# Designing an antibody Fv against a MarR family regulator

The target is a MarR family transcriptional regulator from Escherichia: MISKAWNVKLNSPIQKLVLMALAEKADNKGRVHDASRKEVAAMCELPVHTVHDAFAALMDKGFVCRLDAFSDVYVVMLPEG

The starting Fv, numbered sequentially along each chain: VH: QVQLVQSGAEVKKPGSSVKVSCKASGGIVAGLYISWVRQAPGQGLEWMGWIYSLLGKENYAQKFQGRVIITADESSNTAYMELNSLKSEDTAVYYCAKFFQTEDYETREPLINGLDIWGQGTMVTVSS VL: DIVLTQTPLSLPVSLGDQASISCRSSQSLLDSKGNTFLHWYLQKPGQSPKLLIYKVSNRFSGVPDRFSGSGSGTDFTLKISRVEAEDLGVYFCSQTNEDLRITFGAGTKLELK

Predicted starting complex, target first:
Amino acid sequence: MISKAWNVKLNSPIQKLVLMALAEKADNKGRVHDASRKEVAAMCELPVHTVHDAFAALMDKGFVCRLDAFSDVYVVMLPEG
Amino acid sequence: QVQLVQSGAEVKKPGSSVKVSCKASGGIVAGLYISWVRQAPGQGLEWMGWIYSLLGKENYAQKFQGRVIITADESSNTAYMELNSLKSEDTAVYYCAKFFQTEDYETREPLINGLDIWGQGTMVTVSS
Amino acid sequence: DIVLTQTPLSLPVSLGDQASISCRSSQSLLDSKGNTFLHWYLQKPGQSPKLLIYKVSNRFSGVPDRFSGSGSGTDFTLKISRVEAEDLGVYFCSQTNEDLRITFGAGTKLELK
């Protein structure tokens, strides 16, 4: 997850940092079971609102998705290569 | 930013099939709702269906049910729309587009809005 | 399916005019969670449609503030406060229901007199 996440071109240092934090939290299948905005904000040393905006941007690009509509479990989706 | 690039124009005979591709860049196709919309010359927009392949979900407009198949391939980051049993009335520009996703800050409810990124369109001409 | 009826179908204007386009739905677009997924698109000649307004009144990124959307229930309006040349084209309203099924209005052509 981590090395693939580094190769994603986002043109946003904030979005990259949040993606890297989620990739660090992800299991070997890319699942993040505790995607707390507060915890990610603490990891990234960013305001919670900034992390919310970065989450939204990553979700709108398909890099971060809910496992289902109301799940608290997210999937980090990364390009094959 | 996400970009959607479609395959080139096609000329088809009645009764045949067409398969149009929609390659995503700047995003992951499996994590996006990819919709297909067509527009006959001089006419309005007509929704055909969508796919959300991460969760194996799809939905088709009733008019196209049984004639259209929408798929996605994760390895190539490409969505496809196949329309079978073509008629002259199927002559149109075919667009792929993605839904604009947001999330409520407080409730974390997913909001699936309009179609914000569209492919360039693929002209399909059906003539004898 | 939900039918959207746009009026007028053609709207001749002079540059600098205010323009107003109506979209009426065959049933209320207020969903069970209190949202209304009514959207507006502009399609310029030879181009793909572009999202202008989503959820009745929210301007999409990069859309000038001369565009505004309003309405509720079955009646919706797109207004352009001062028409510019780049605003010419065909405007579509669209709805997305709770199953994410989409319908479009027939379009309104904004054109010079």
């Amino acid at each position: 997850m981590i090395s693939k996440a580094w190769n994603v071109k986002l043109n946003s240092p904030i979005q990259k940092l949040v993606l890297m934090a989620l990739a660090e939290k992800a299991d070997n299948k890319g699942r993040v079971h505790d995607a707390s905005r507060k915890e990610v904000a603490a990891m990234c040393e960013l305001p919670v609102h900034t992390v919310h905006d970065a989450f939204a941007a990553l979700m709108d690009k398909g890099f971060v998705c809910r496992l289902d509509a109301f799940s608290d479990v997210y999937v980090v989706m990364l390009p094959e290569g | 930013q996400v970009q959607l690039v479609q395959s080139g124009a096609e000329v088809k005979k009645p009764g045949s099939s067409v398969k149009v591709s929609c390659k995503a860049s700047g995003g992951i196709v499996a994590g996006l709702y990819i919709s297909w919309v067509r527009q006959a010359p001089g006419q309005g927009l007509e929704w055909m269906g969508w796919i959300y392949s991460l969760l194996g979900k799809e939905n088709y407009a009733q008019k196209f049910q049984g004639r259209v198949i929408i798929t996605a391939d994760e390895s190539s980051n490409t969505a496809y729309m196949e329309l079978n049993s073509l008629k002259s009335e199927d002559t149109a520009v075919y667009y792929c587009a993605k839904f604009f996703q947001t999330e409520d800050y407080e409730t974390r409810e997913p909001l699936i809005n309009g179609l914000d990124i569209w492919g360039q369109g693929t002209m399909v001409t059906v003539s004898s | 399916d939900i039918v959207l009826t746009q009026t007028p179908l053609s709207l001749p204007v002079s540059l600098g005019d205010q323009a107003s386009i109506s979209c009426r739905s065959s049933q209320s677009l207020l969903d069970s969670k209190g949202n209304t997924f009514l959207h507006w698109y502009l399609q310029k000649p030879g181009q793909s449609p572009k999202l202008l307004i989503y959820k009745v009144s929210n301007r999409f990124s990069g859309v000038p503030d001369r565009f505004s959307g309003s309405g509720s229930g079955t009646d919706f309006t797109l207004k352009i406060s001062r028409v510019e040349a780049e605003d010419l084209g065909v405007y579509f309203c669209s709805q997305t229901n709770e199953d994410l099924r989409i319908t479009f209005g027939a379009g309104t052509k904004l054109e010079l007199k």

None of these antibodies has been made or assayed, so all structures and effects on binding are predictions.

## Design 1: VH R108→G

VH R108, in CDR-H3, forms a salt bridge with target D72 and hydrogen bonds with target Y74 and R66, the last through its own backbone. It also sits near the like-charged target R37. With glycine here, the design ranks about level with the reference, which for now is the starting Fv and stays so.

Only the backbone bond to R66 survives. Shedding the repulsion from R37 may offset the loss of the side chain's favorable contacts.

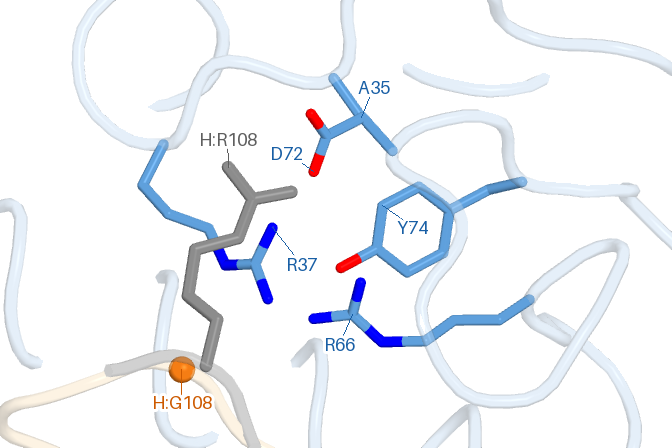
VH R108→G near target R37, R66, D72 and Y74, with the old side chain in gray, the new residue in orange and the target's residues in blue. Each close-up shows one of several predicted models, with close polar atoms joined by dashes; some don't hold up in repeat predictions, and the text doesn't count them.

## Design 2: VH G26→N and R108→S

VH G26, in CDR-H1, grazes target K61 and F63, while VH R108 reaches target R66, D72 and Y74. The pair of replacements scores below the reference and is dropped.

Serine keeps just the backbone bond to R66, as glycine did, and asparagine adds only a faint touch on target K9. Since removing the arginine side chain was tolerated, suspicion falls on position 26, where the loop may need glycine's flexibility. Neither replacement is tried alone, however.

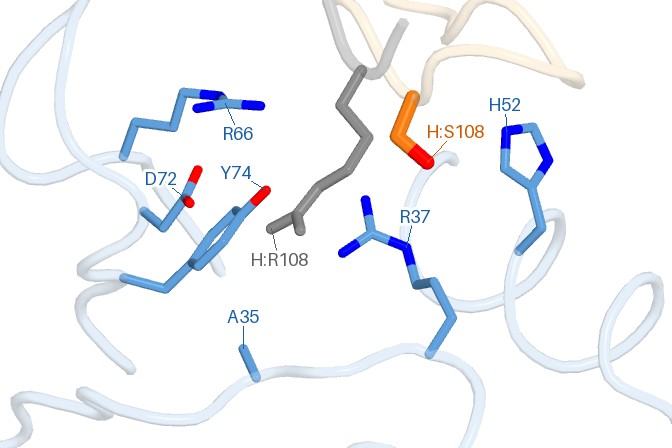
VH R108→S with target R37, R66, D72 and Y74.

## Design 3: VH Y105→F and P110→I

In CDR-H3, VH Y105 rests against the helical target residues H49 and H52, and VH P110 lies on target R66. This design is predicted to bind better, and it becomes the reference.

Phenylalanine keeps both histidines and adds target V48, while isoleucine keeps R66 and adds target M59. Nearby, VH Q101 settles against target D60. VH E103 gives up its hydrogen bond to target Y74 but gains packing and a backbone hydrogen bond with H52. Broader nonpolar contact and a reseated loop could explain the gain, though this comparison cannot divide the credit.

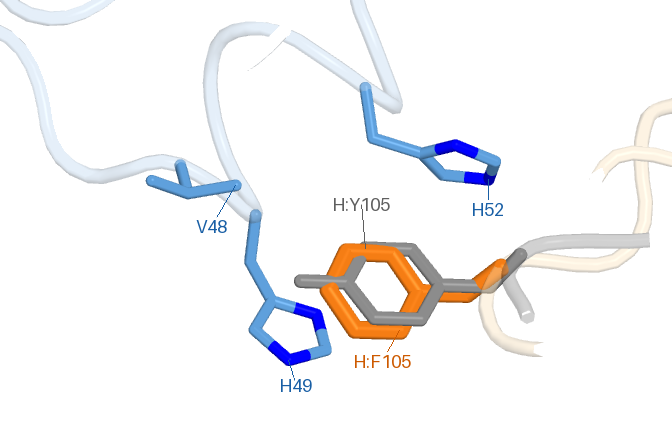
VH Y105→F beside target V48, H49 and H52.

## Design 4: VH F105→V

The ring of VH F105 spans target V48, H49 and H52. Valine in its place ranks worse, so phenylalanine stays.

The shorter side chain reaches only H52. VH E103 also loses its contacts with H52, and VH I110 comes away from target R66. Nonpolar character alone seems insufficient: a larger side chain probably both covers the helix and steadies the surrounding loop.

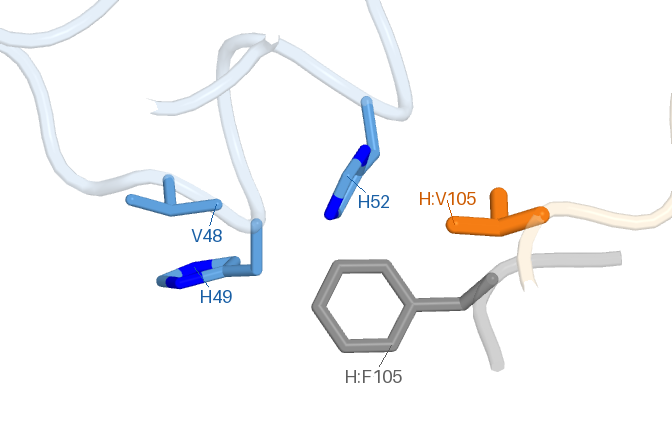
VH F105→V facing target V48, H49 and H52.

## Design 5: VH G27→T and F100→P

VH G27, in CDR-H1, brushes target K61 and F63, and VH F100, in CDR-H3, lies against target D60. By the score, the design is far inferior to the reference, and it is set aside.

The Fv shifts on the target. Threonine only skims target K61 and G62, and proline makes no lasting contact. VH V2 leaves K61, while VH I28 loses both its backbone bond to K61 and its packing on G62. New contacts from VH Y52 to target R66 and L67 evidently do not compensate. Both replacements restrict the backbone, so either could distort its loop.

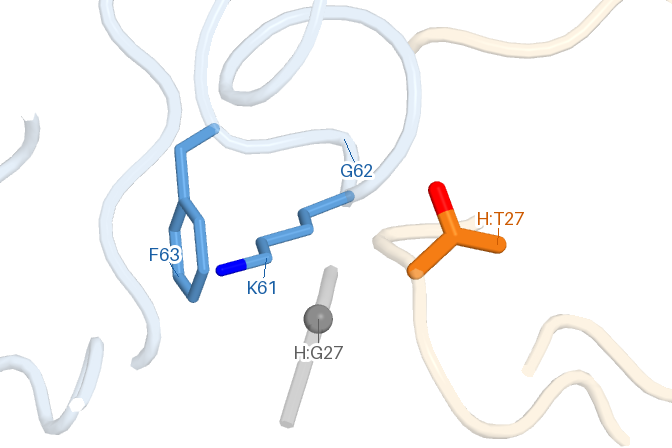
VH G27→T next to target K61, G62 and F63.

## Design 6: VH K98→M

VH K98, at the base of CDR-H3, holds target D60 through a salt bridge and a hydrogen bond to its backbone. The methionine design is predicted to bind far worse and is not kept.

Methionine hardly meets D60, and VH Q101 stops packing there too, although VH E103 regains its bond to target Y74. Methionine approaches lysine in length but has neither its charge nor its hydrogen bond donors, which suggests that the amino group is what matters.

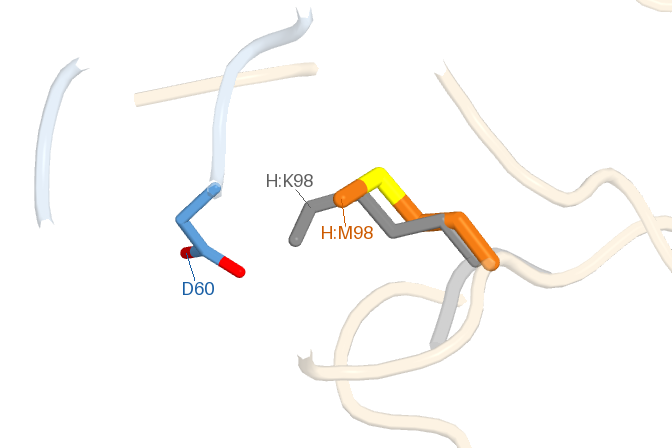
VH K98→M opposite target D60.

## Design 7: VH L32→Y and F105→L

VH L32, in CDR-H1, sits on target K61 and G62, and VH F105 covers target V48, H49 and H52. Together the replacements score far below the reference, which stands.

The complex cannot be modelled with confidence, so there are no new contacts to interpret. Tyrosine may crowd the target's backbone, and leucine, like valine, may be a poor substitute for a ring. Both ideas remain conjecture.

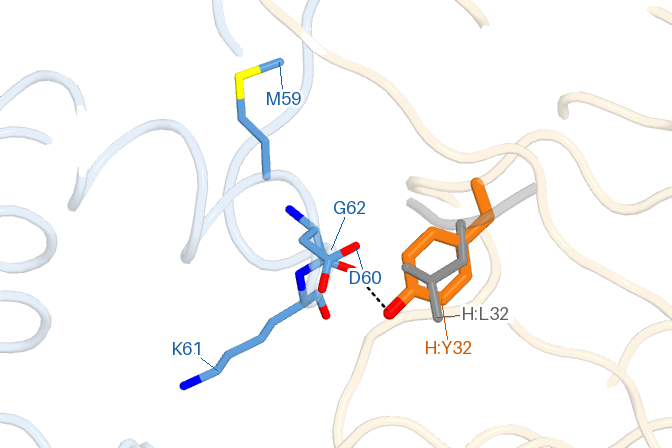
VH L32→Y with target M59, D60, K61 and G62.

## Design 8: VH D116→H

VH D116, in CDR-H3, places its negative charge close to that of target D60. Histidine here leaves the ranking essentially unchanged and is not adopted.

The like-charge pairing disappears, but histidine makes only glancing contact, and VH F100 and Q101 both stop packing against D60. The electrostatic relief may be cancelled by a looser fit.

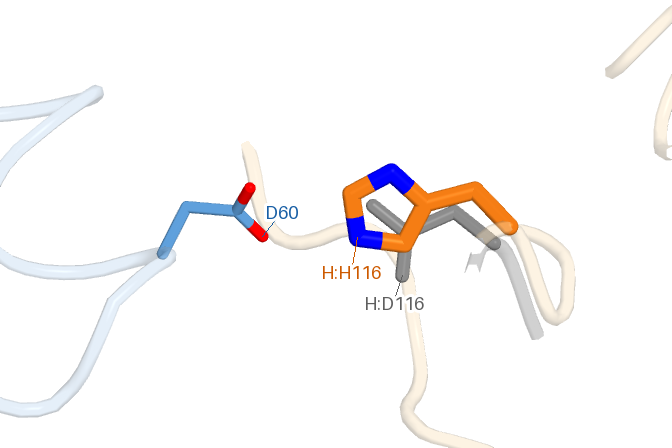
VH D116→H near target D60.

## Design 9: VH F99→L and R108→G

VH F99, in CDR-H3, is only marginally in contact with target D60. In the current reference, VH R108 bonds with target R66, D72 and Y74 and leans on target R37, with its charge close to both arginines. The design ranks far worse and is discarded.

Leucine remains marginal at D60, and glycine again retains only the backbone bond to R66. These contacts do not explain why the outcome differs so much from design 1. Leucine may disturb the loop internally, or R108 may matter more now that positions 105 and 110 have changed.

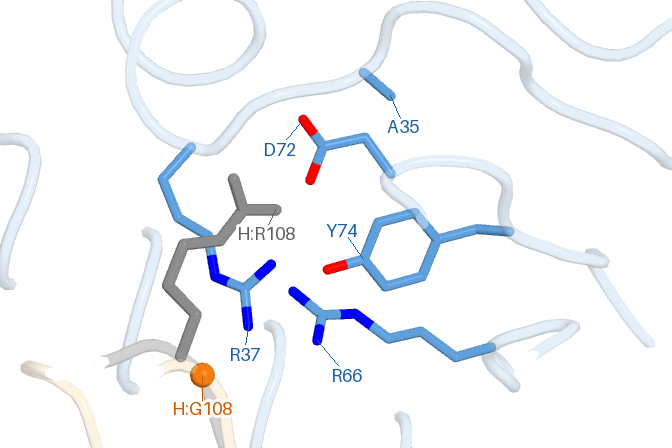
VH R108→G among target R37, R66, D72 and Y74.

## Design 10: VH G27→Y

VH G27 lies at the fringe of target K61 and F63. With tyrosine as the sole replacement, the design scores far below the reference, so glycine remains.

The ring does pack against K61, and VH E103 recovers its bond to target Y74. However, VH V2 loses K61, VH I28 loses target L78, and VH Q101 no longer packs on target D60. A side chain here appears to displace its neighbors, which would also fit the threonine result in design 5.

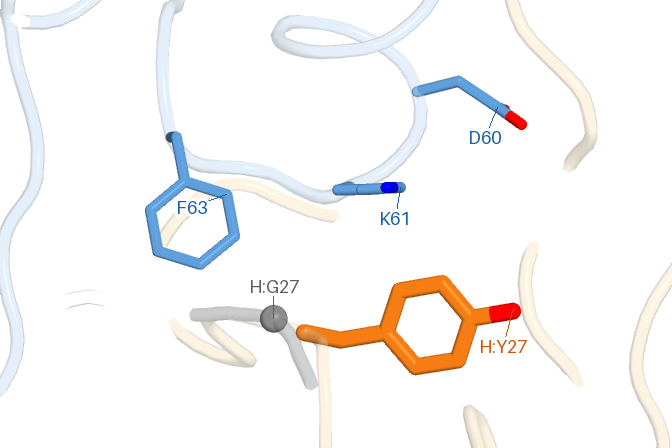
VH G27→Y alongside target D60, K61 and F63.

## Design 11: VH L54→F

VH L54, in CDR-H2, touches target C65 and M77. Phenylalanine at this position is superior by the score, and the design takes over as the reference.

The ring keeps both contacts and extends to target L67 and V75. These residues form a nonpolar patch on and beside the target's strands. A broader hydrophobic side chain probably buries more of it, and it does so without costing contacts elsewhere.

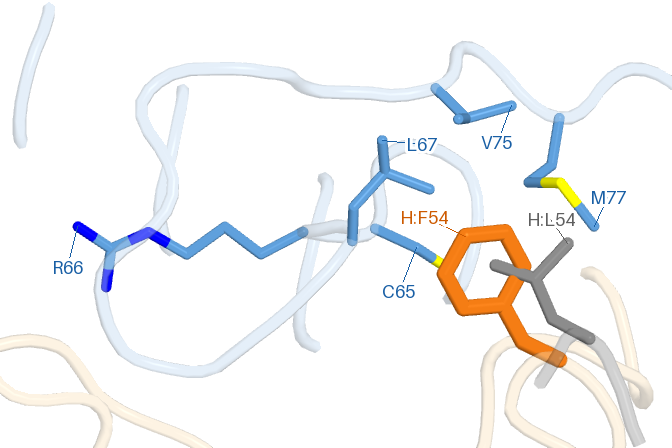
VH L54→F against target C65, L67, V75 and M77.

## Design 12: VH F105→Y

In this reference, VH F105 packs against target V48, H49 and H52, and its backbone bonds to target R37. Restoring the original tyrosine gives about the same score, and phenylalanine is retained.

Tyrosine keeps the histidines but loses V48 and the R37 bond, apparently at little cost. Either aromatic ring seems to serve. This hints that the gain in design 3 owes more to VH P110→I, although that replacement is never made alone.

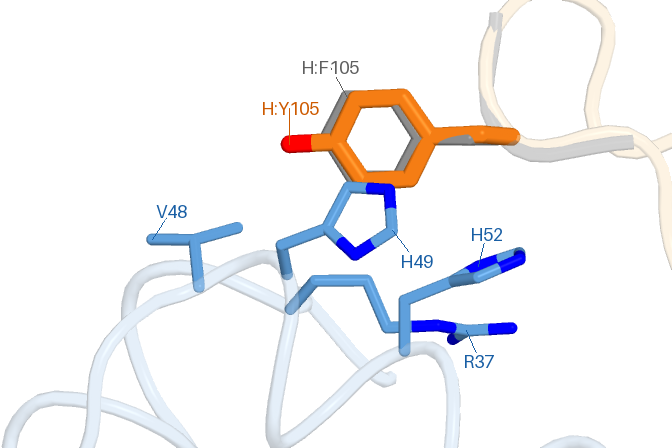
VH F105→Y with target R37, V48, H49 and H52.

## Design 13: VH G31→Q and F99→N

VH G31, in CDR-H1, skims target M59, G62 and C65, while VH F99 just reaches target D60. The design is predicted to bind about as well as the reference and is not carried forward.

Glutamine hydrogen bonds to the backbone of G62 and packs against G62, C65 and target M77. Asparagine remains peripheral to D60. The added contacts may be offset by the cost of burying a polar group or of losing the ring at 99, or both replacements may be neutral.

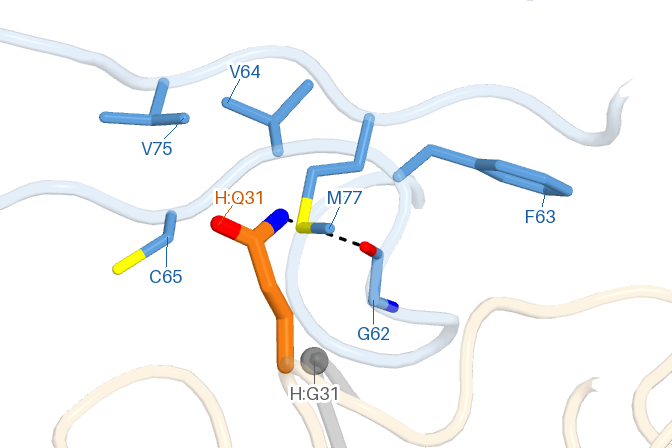
VH G31→Q near target G62, C65 and M77.

## Design 14: VH G27→E and Q101→F

VH G27 borders target K61 and F63. VH Q101, in CDR-H3, rests on target D60 and bonds to it through its own backbone. This combination ranks far worse, leaving the reference in place.

No reliable binding geometry emerges. The result fits the earlier losses on replacing G27, even though glutamate might seem a natural partner for K61. A bulky nonpolar ring beside the charged D60 could also contribute.

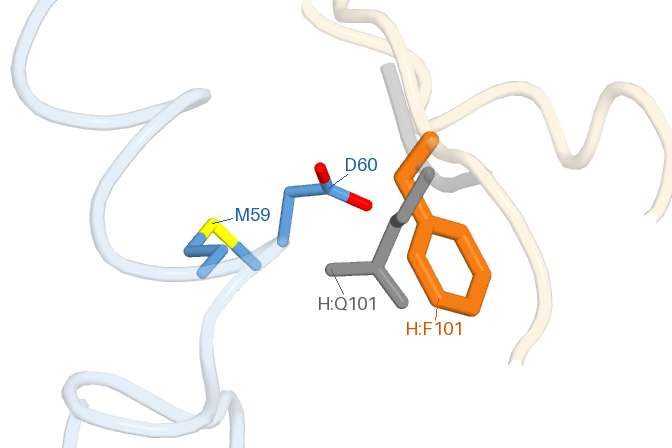
VH Q101→F near target M59 and D60, with the variant laid onto the earlier design's pose.

## Design 15: VH I28→T and F105→Y

VH I28, in CDR-H1, shares a backbone-to-backbone hydrogen bond with target K61 and nestles among target G62, F63, M77, L78 and P79. VH F105 contacts target R37, V48, H49 and H52. The design scores on a par with the reference, which is kept.

Threonine preserves the K61 bond. Its packing shrinks to M77, but it adds a hydrogen bond to that residue's backbone. Tyrosine loses V48, keeps the histidines, and both bonds to and packs on R37. As tyrosine alone was neutral, the new bond at position 28 may make up for the lost packing.

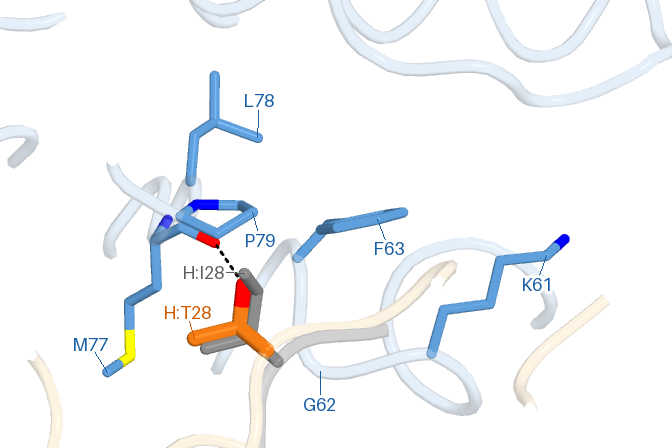
VH I28→T with target K61, G62, F63, M77, L78 and P79.

## What this target wants from a binder

The best design is design 11, which carries VH L54→F, Y105→F and P110→I with VL unchanged. It is predicted to bind far better than the starting Fv, and its interface is modelled with confidence.

Its sequence is: VH: QVQLVQSGAEVKKPGSSVKVSCKASGGIVAGLYISWVRQAPGQGLEWMGWIYSFLGKENYAQKFQGRVIITADESSNTAYMELNSLKSEDTAVYYCAKFFQTEDFETREILINGLDIWGQGTMVTVSS VL: DIVLTQTPLSLPVSLGDQASISCRSSQSLLDSKGNTFLHWYLQKPGQSPKLLIYKVSNRFSGVPDRFSGSGSGTDFTLKISRVEAEDLGVYFCSQTNEDLRITFGAGTKLELK

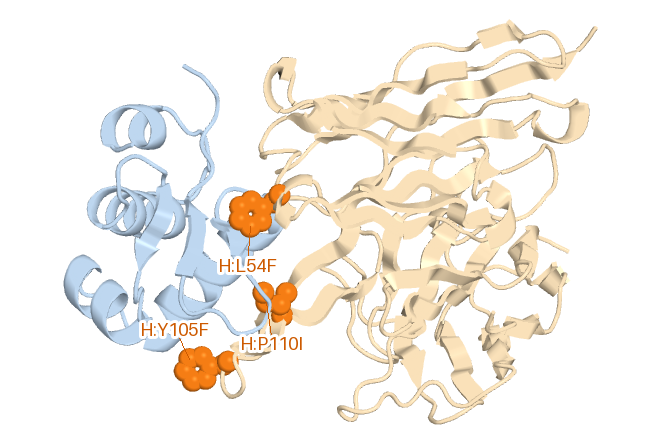
The whole final complex, with the target in pale blue, the Fv in pale orange and the side chains that differ from the start as orange spheres.

VH carries the modelled interface, and the predictions favor generous nonpolar coverage at sites it already touches. That means phenylalanine at VH 54 for target C65, L67, V75 and M77, and an aromatic ring at VH 105 for target H49 and H52. Isoleucine at VH 110, against target M59 and R66, probably helps too.

They also favor a positively charged lysine at VH 98 for target D60, with VH F100 and Q101 alongside. At VH 28, isoleucine and threonine both preserve the backbone bond to target K61. VH E103 and R108 supply salt bridges to target R66 and D72, respectively, though the arginine side chain is dispensable in the starting Fv.

The predictions argue against adding a side chain at VH G27, removing the charge at VH 98 or shrinking VH 105 to valine. Replacements at VH 26, 32, 100 and 101 appear only in unfavorable pairs, so they call for caution without being individually to blame. Relieving a like-charge pairing or adding a hydrogen bond brings no automatic predicted gain, and the designs that rank better extend packing while keeping the hold on target D60 and K61.